Researcher: A proline sits in a strand of dihydrofolate reductase, among aromatic and aliphatic side chains, and a 68-residue minibinder is modelled against that patch.

The target sequence is MKMIAAVGRNYEIGRGNELPWRCPSELKLFRELTTNATVVMGRKTMESLKRPLPERHNVVLTRSSGFMPNGFYPATMDDVMQLDSPVWVIGGAQIYSLFLPHVEELWLSHMGVDVPDSDAHFPRQMMRNLGFFPVLTAHTQRVTEDEPGFQQIVYRRW

The starting binder is RPDDRDFTDAFFAFFDVYIRYSIKNGGPLGSNSKFREELKDVARRFGIDDDFVEAFLEQVKNLDFRFR

A model of the two together, with the target as the first chain:
């Protein structure tokens, strides 16, 4: 099981119901990494999507047996833990906190932006308490006129 | 000491500086005097030895080497 997030300088992941930045290059990396995989998300993240992420099995962690839009599949925690690899946990904040103890590999894109009015953050204290340590720089992009710079770091627990 | 919460927090404070300079500069940072000064400022803030700065620089150099 792996986890992927993009974070601001203070581990910001959202503002309202949107990403606080626009970075097509980082979104391309996200798509390339998660295509042909299972993606696990919370209900709020599902509701922020206009449609299921293409070419991926879109799993939503929920206790509810209620209606699920076409192309989204409800799952319990036990169901998720039995999914075949590859599996990516894609958020949001509560889902990151719930799954972080179960993740072997954490991929963070550290965006070169501040979001002072952010209302959602990646659980950085839990990440540190669990002993996640950087093992690899997967990608580095300098800031440009069109996009923020970012550095994608792979973390593992040891 | 590396298992202390203060040292973990110091490490990630160093790493935040490293990321910021990597995004801005894009090249090797080992000889960047402003970068080194900021790392020394972090070490001073956490009350840790400047030798920890050199250990940190060696650690991040190894991260980048895997893509070459």
């Amino acid at each position: 099981m792996k986890m992927i997030a993009a974070v601001g300088r203070n581990y910001e992941i959202g503002r309202g119901n949107e990403l606080p930045w626009r970075c097509p290059s980082e979104l391309k990396l996200f798509r390339e990494l998660t295509t042909n995989a299972t993606v696990v998300m919370g209900r709020k993240t599902m509701e922020s999507l206009k449609r299921p992420l293409p070419e991926r099995h879109n799993v939503v962690l929920t206790r509810s047996s209620g209606f699920m839009p076409n192309g989204f599949y409800p799952a319990t925690m036990d169901d998720v833990m039995q999914l075949d690899s590859p599996v990516w946990v894609i958020g949001g904040a509560q889902i990151y906190s719930l799954f972080l103890p179960h993740v072997e590999e954490l991929w963070l894109s550290h965006m070169g932006v501040d979001v002072p009015d952010s209302d959602a953050h990646f659980p950085r204290q839990m990440m540190r308490n669990l002993g996640f340590f950087p093992v690899l720089t997967a990608h580095t992009q300098r800031v440009t006129e069109d996009e923020p710079g970012f550095q994608q770091i792979v973390y593992r627990r040891w | 000491r590396p298992d202390d919460r203060d040292f973990t927090d110091a490490f990630f404070a160093f790493f935040d500086v490293y990321i910021r300079y990597s995004i801005k500069n894009g090249g090797p940072l080992g000889s960047n005097s402003k970068f080194r000064e900021e790392l020394k400022d972090v070490a001073r803030r956490f009350g840790i030895d400047d030798d920890f700065v050199e250990a940190f620089l060696e650690q991040v150099k190894n991260l980048d080497f895997r893509f070459r």

Modeller: Every structure and outcome here is computed, not measured. The proline is the target's P134. The binder's helix 1 runs past it, from R128 to F150 on the target, and helix 3 lies against target residues F133 to V135.

Researcher: Each mutant is compared with the parent sequence, the best binder so far. Take F12W+K24E, both in helix 1. F12 rests on the target's M127, R128 and Y155, and K24 grazes its R142. How does this mutant fare?

Modeller: It probably outperforms the start, and becomes the parent sequence. W12 meets the target's R128, P134 and Y155, while E24 forms a salt bridge with its R9. Binder Y18 also gains hydrogen bonds to target T137 and Q151. A broader ring and a complementary charge could both help, but their effects can't be separated.

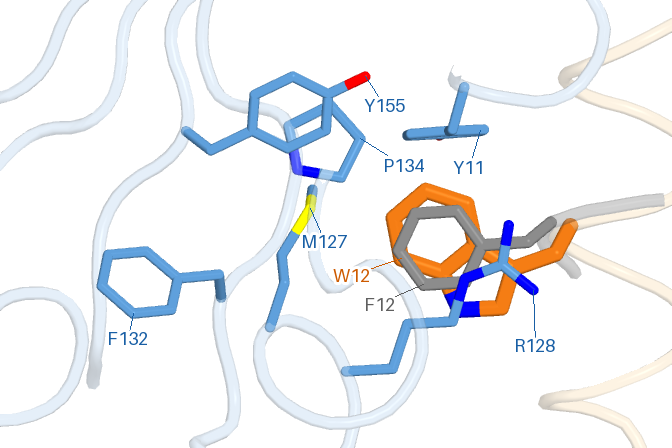
F12W near target R128, P134 and Y155, with the old side chain gray, the new one orange and target residues blue. The close-ups each come from a single predicted structure, whose polar contacts are dashed; some don't hold up in repeat predictions, and the text doesn't count them.

Researcher: Binder I23 lies against the target's G112, G149 and F150, with a backbone hydrogen bond to V143. Does I23H compromise binding?

Modeller: Yes, severely, in the prediction. Histidine keeps those side-chain neighbours and hydrogen-bonds to the target's H110 backbone, but the V143 bond disappears. A polar ring may fit this glycine-lined spot poorly.

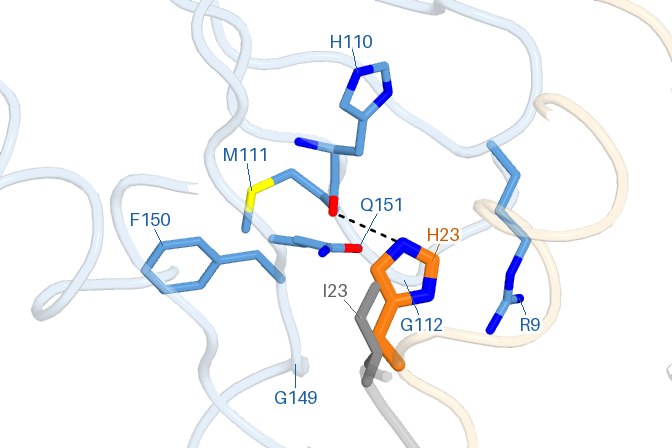
I23H with target H110, G112, G149 and F150.

Researcher: In helix 3, L63 touches the target's P134 and L136 and pairs backbones with T137. What is the expected effect of L63N?

Modeller: It is expected to diminish binding greatly. N63 only brushes target Q151, and the backbone bond to T137 passes to binder F65. That suggests the segment slips without a hydrophobic anchor.

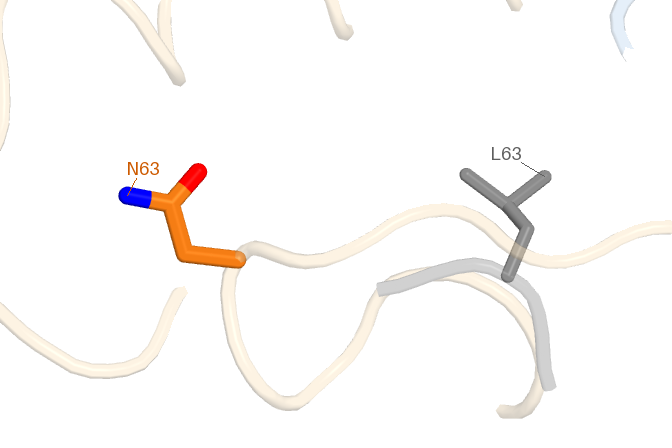
L63N, with the old binder laid onto the new pose and no target residue close enough to draw.

Researcher: Binder E24 pairs with target R9, and G26, in the following loop, skims target R142. Is E24D+G26E worse at binding?

Modeller: Yes, it is predicted to be worse. D24 keeps the salt bridge and E26 leans on R142, so the contacts don't explain it. Shortening the acid or losing glycine's flexibility could be responsible.

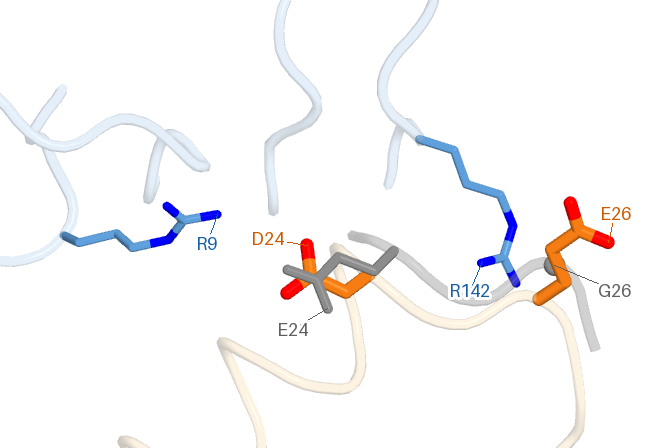
E24D+G26E with target R9 and R142.

Researcher: S22 in helix 1 hydrogen-bonds to the target's Q151. Is S22V beneficial, detrimental or neutral?

Modeller: Detrimental, as modelled. Valine touches Q151 but has no hydroxyl to bond with it, and binder Y18 and D64 lose their contacts with target T137. This spot seems to suit a small polar group.

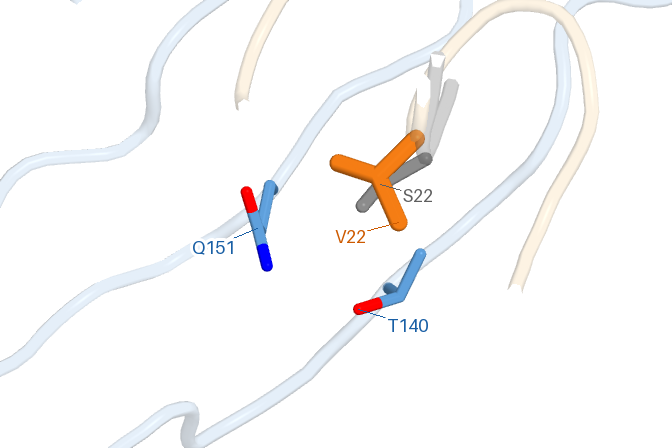
S22V with target T140 and Q151.

Researcher: D64, in the loop after helix 3, rests against target T137. How does D64T compare?

Modeller: It probably underperforms the parent sequence. Threonine makes only glancing contact with target L136 and T137, and binder Y18 loses both hydrogen bonds. The aspartate may help hold that arrangement together.

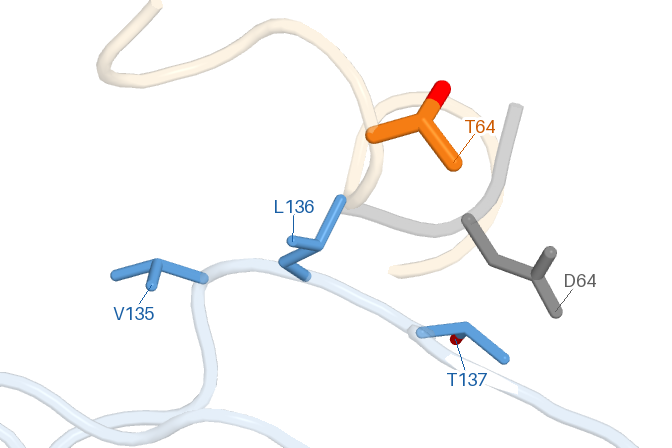
D64T, with the old binder laid onto the new pose, beside target V135, L136 and T137.

Researcher: Binder Y18 bonds to target T137 and Q151, while I23 sits by the target's G149 and F150. Does Y18L+I23S compromise binding?

Modeller: Yes, the predicted loss is large. L18 has no lasting target contact, and S23 only grazes the target's G112, V143 and G149. Hydrogen bonds and nonpolar bulk go together, so neither edit can be blamed alone.

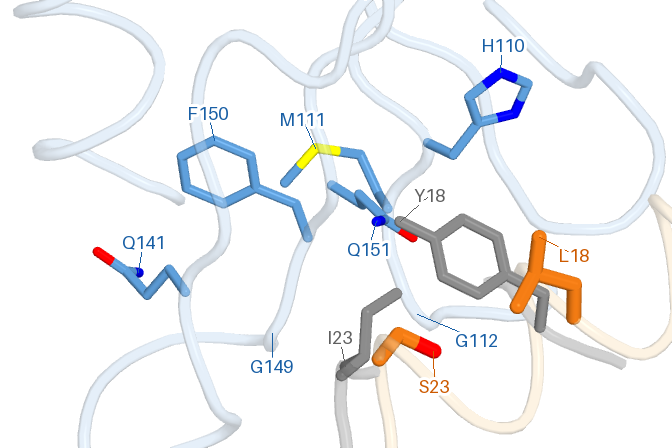
Y18L+I23S with target H110, G112, G149, F150 and Q151.

Researcher: What should I expect from I23M, replacing the isoleucine that touches target G112, V143, G149 and F150?

Modeller: Weaker predicted binding. Methionine reaches the target's H110, G112 and F150, but gives up G149 and the V143 backbone bond. Since histidine also fails to keep that bond, isoleucine's compact, branched shape probably matters as well as its hydrophobicity.

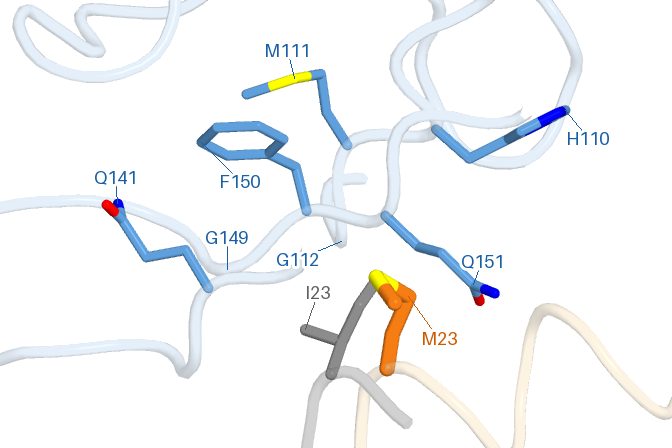
I23M with target H110, G112, G149 and F150.

Researcher: Is D64S, at the aspartate touching target T137, worse than the parent sequence?

Modeller: Yes, it is computed to be worse. Serine hardly reaches T137, and binder Y18 again loses its bonds to target T137 and Q151. Threonine's branching is therefore an unlikely explanation for the earlier loss, as both mutants lack the carboxylate.

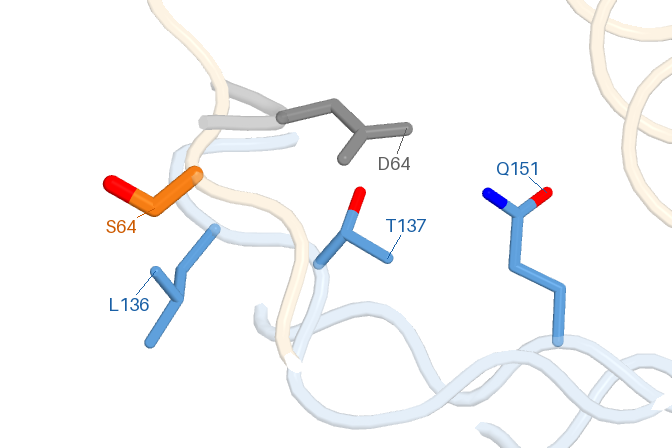
D64S with target L136, T137 and Q151.

Researcher: F15 in helix 1 covers the target's P134, I153 and Y155. Which label fits F15G?

Modeller: Detrimental, by prediction. G15 makes no steady contact with the target. It presumably leaves the hydrophobic patch uncovered, and glycine also tends to destabilize helices.

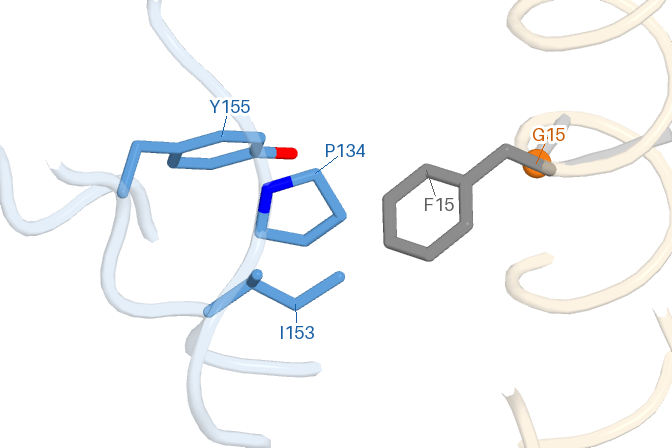
F15G with target P134, I153 and Y155.

Researcher: How does L63I compare, given the leucine's contacts with target P134, L136 and T137?

Modeller: It probably outperforms the parent sequence, and replaces it. I63 keeps all those contacts and adds target V135, while binder F65 settles against L136. Isoleucine stays hydrophobic, unlike asparagine, and its branching may suit pairing with a strand.

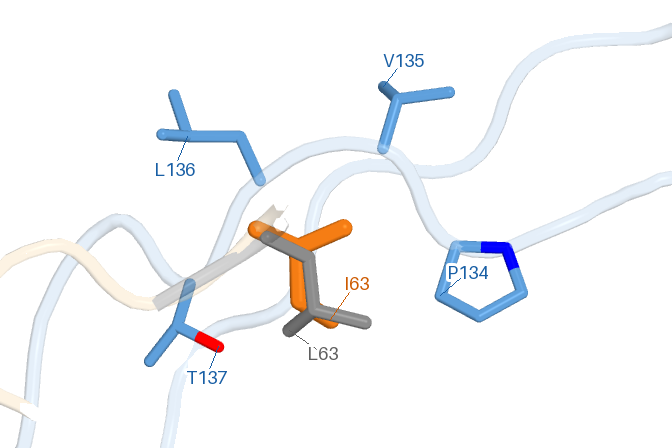
L63I with target P134, V135, L136 and T137.

Researcher: Does F15L compromise binding, replacing the ring that lies over target P134, I153 and Y155?

Modeller: No, it is a predicted improvement and is carried forward. Leucine still touches P134 and Y155, and binder I19 now reaches target I153. Apparently the patch needs nonpolar cover, which glycine can't give, but a smaller side chain lets the helix sit better.

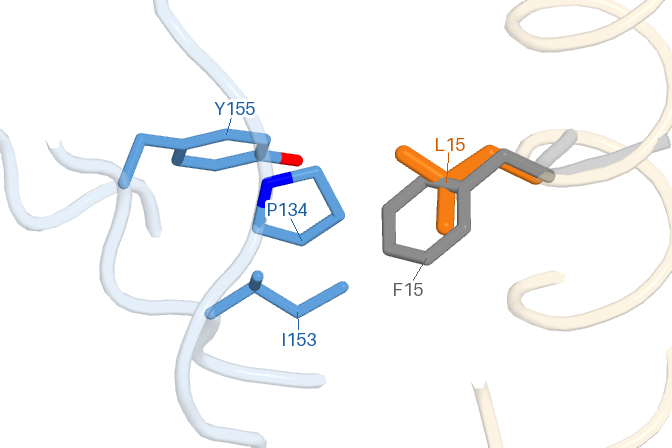
F15L with target P134, I153 and Y155.

Researcher: Binder Y18 bonds to target T137 and Q151, with its ring against the latter. What is expected of Y18Q?

Modeller: It is expected to diminish binding. Glutamine keeps only the Q151 hydrogen bond, and binder L15 comes away from target P134. Tyrosine's length and rigidity may be what lets it span both partners.

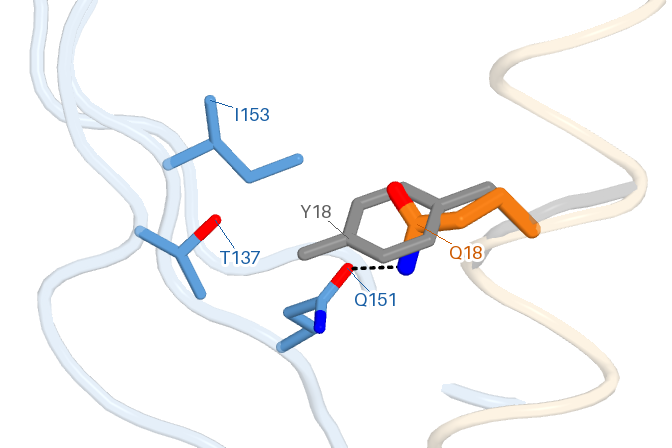
Y18Q with target T137, Q151 and I153.

Researcher: Binder I19 touches target H110 and I153, and I23 touches target V143, G149 and F150. Is I19H+I23K worse?

Modeller: Yes, far worse in the prediction. The binder's placement becomes too uncertain to describe contacts. Putting polar and charged groups on this hydrophobic helix face is a plausible cause, though their shares are unknown.

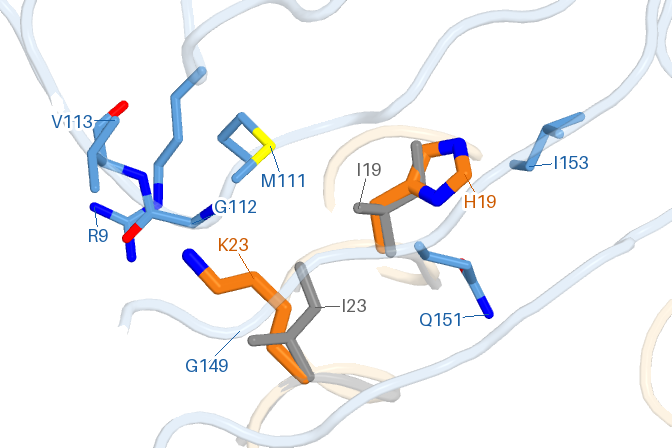
I19H+I23K laid onto the earlier design's pose, near target G112, G149, Q151 and I153.

Researcher: Binder L15 contacts target P134 and Y155, and S22 bonds to target Q151. How would you label L15Q+S22V?

Modeller: Strongly detrimental, as computed. Q15 hydrogen-bonds to Y155 but leaves P134, and V22 moves to target T140. S22V was already unfavorable alone, and a polar residue over the hydrophobic patch may add to the cost.

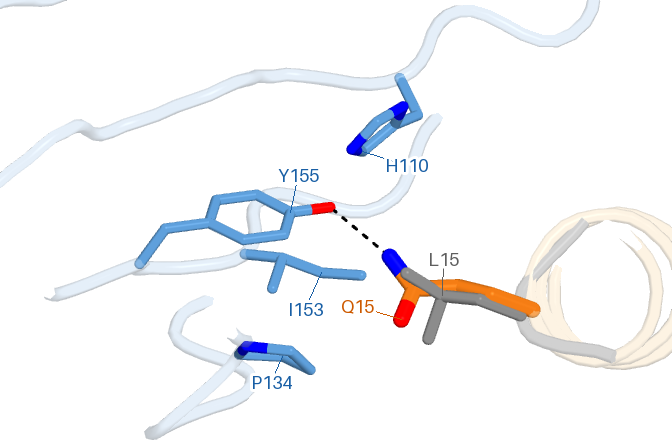
L15Q with target H110, P134, I153 and Y155.

Researcher: Y21 in helix 1 has no regular contact with the target. How does Y21F compare?

Modeller: It probably matches the parent sequence, which stays. Phenylalanine also remains clear of the target, so the hydroxyl seems dispensable.

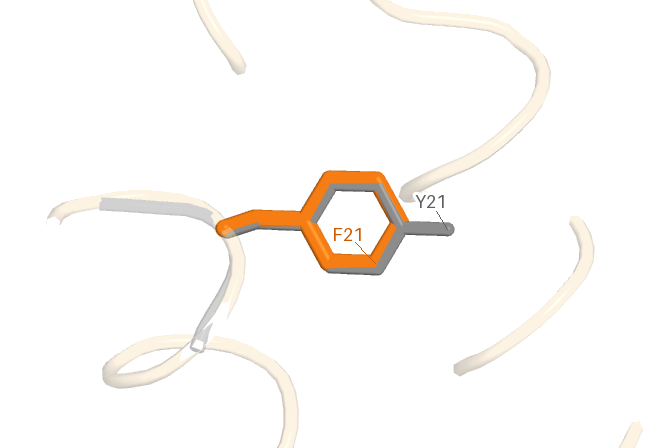
Y21F, with no target residue close enough to draw.

Researcher: Q59 in helix 3 brushes the target's F133 and P134. Does Q59I compromise binding?

Modeller: No, it is predicted to bind about equally, and isn't kept. I59 rests on F133, but binder L15 loses target P134 and binder E24 loses its salt bridge. Gains and losses may cancel.

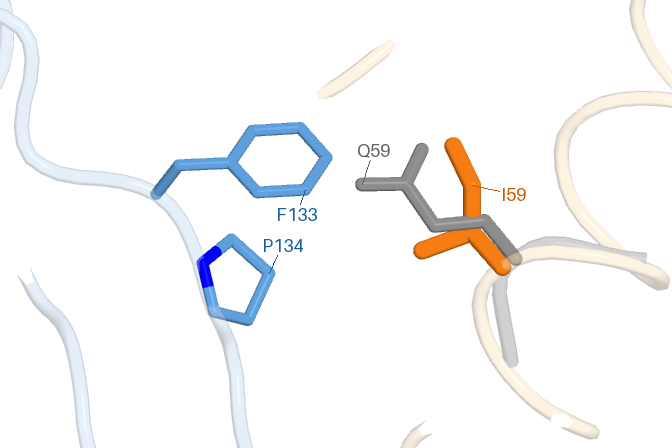
Q59I with target F133 and P134.

Researcher: Which design comes out best overall?

Modeller: The one carrying F12W+F15L+K24E+L63I. It is predicted to bind far better than the start, with a confidently modelled interface.

Its sequence is RPDDRDFTDAFWAFLDVYIRYSIENGGPLGSNSKFREELKDVARRFGIDDDFVEAFLEQVKNIDFRFR

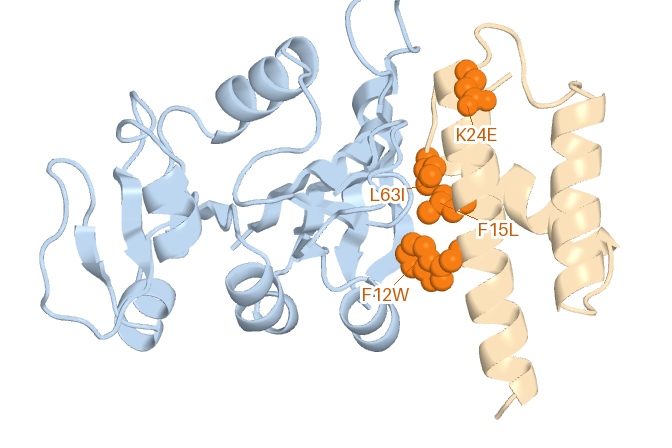
The whole final complex, with the target pale blue, the binder pale orange and side chains that differ from the start as orange spheres.

Researcher: What does this target want from a binder?

Modeller: The predictions favor a nonpolar face over the target's P134, I153 and Y155, built from binder F11, W12, L15 and I19, with medium bulk at 15. They favor isoleucine at both 23 and 63, where packing accompanies backbone hydrogen bonds to target V143 and T137 respectively.

Alongside, they favor specific polar partners: tyrosine at 18 spanning target T137 and Q151, serine at 22 for Q151, and aspartate at 64 beside T137. Glutamate at 24 pairs with target R9, though its own contribution is never isolated. Binder positions 21 and 59 tolerate the substitutions tried.

The predictions argue against polar side chains at 15, 19, 23 or 63, most clearly the last two, against emptying position 15, and against disturbing the contacts around binder Y18. A new hydrogen bond appears to be a poor trade for well-fitted hydrophobic packing.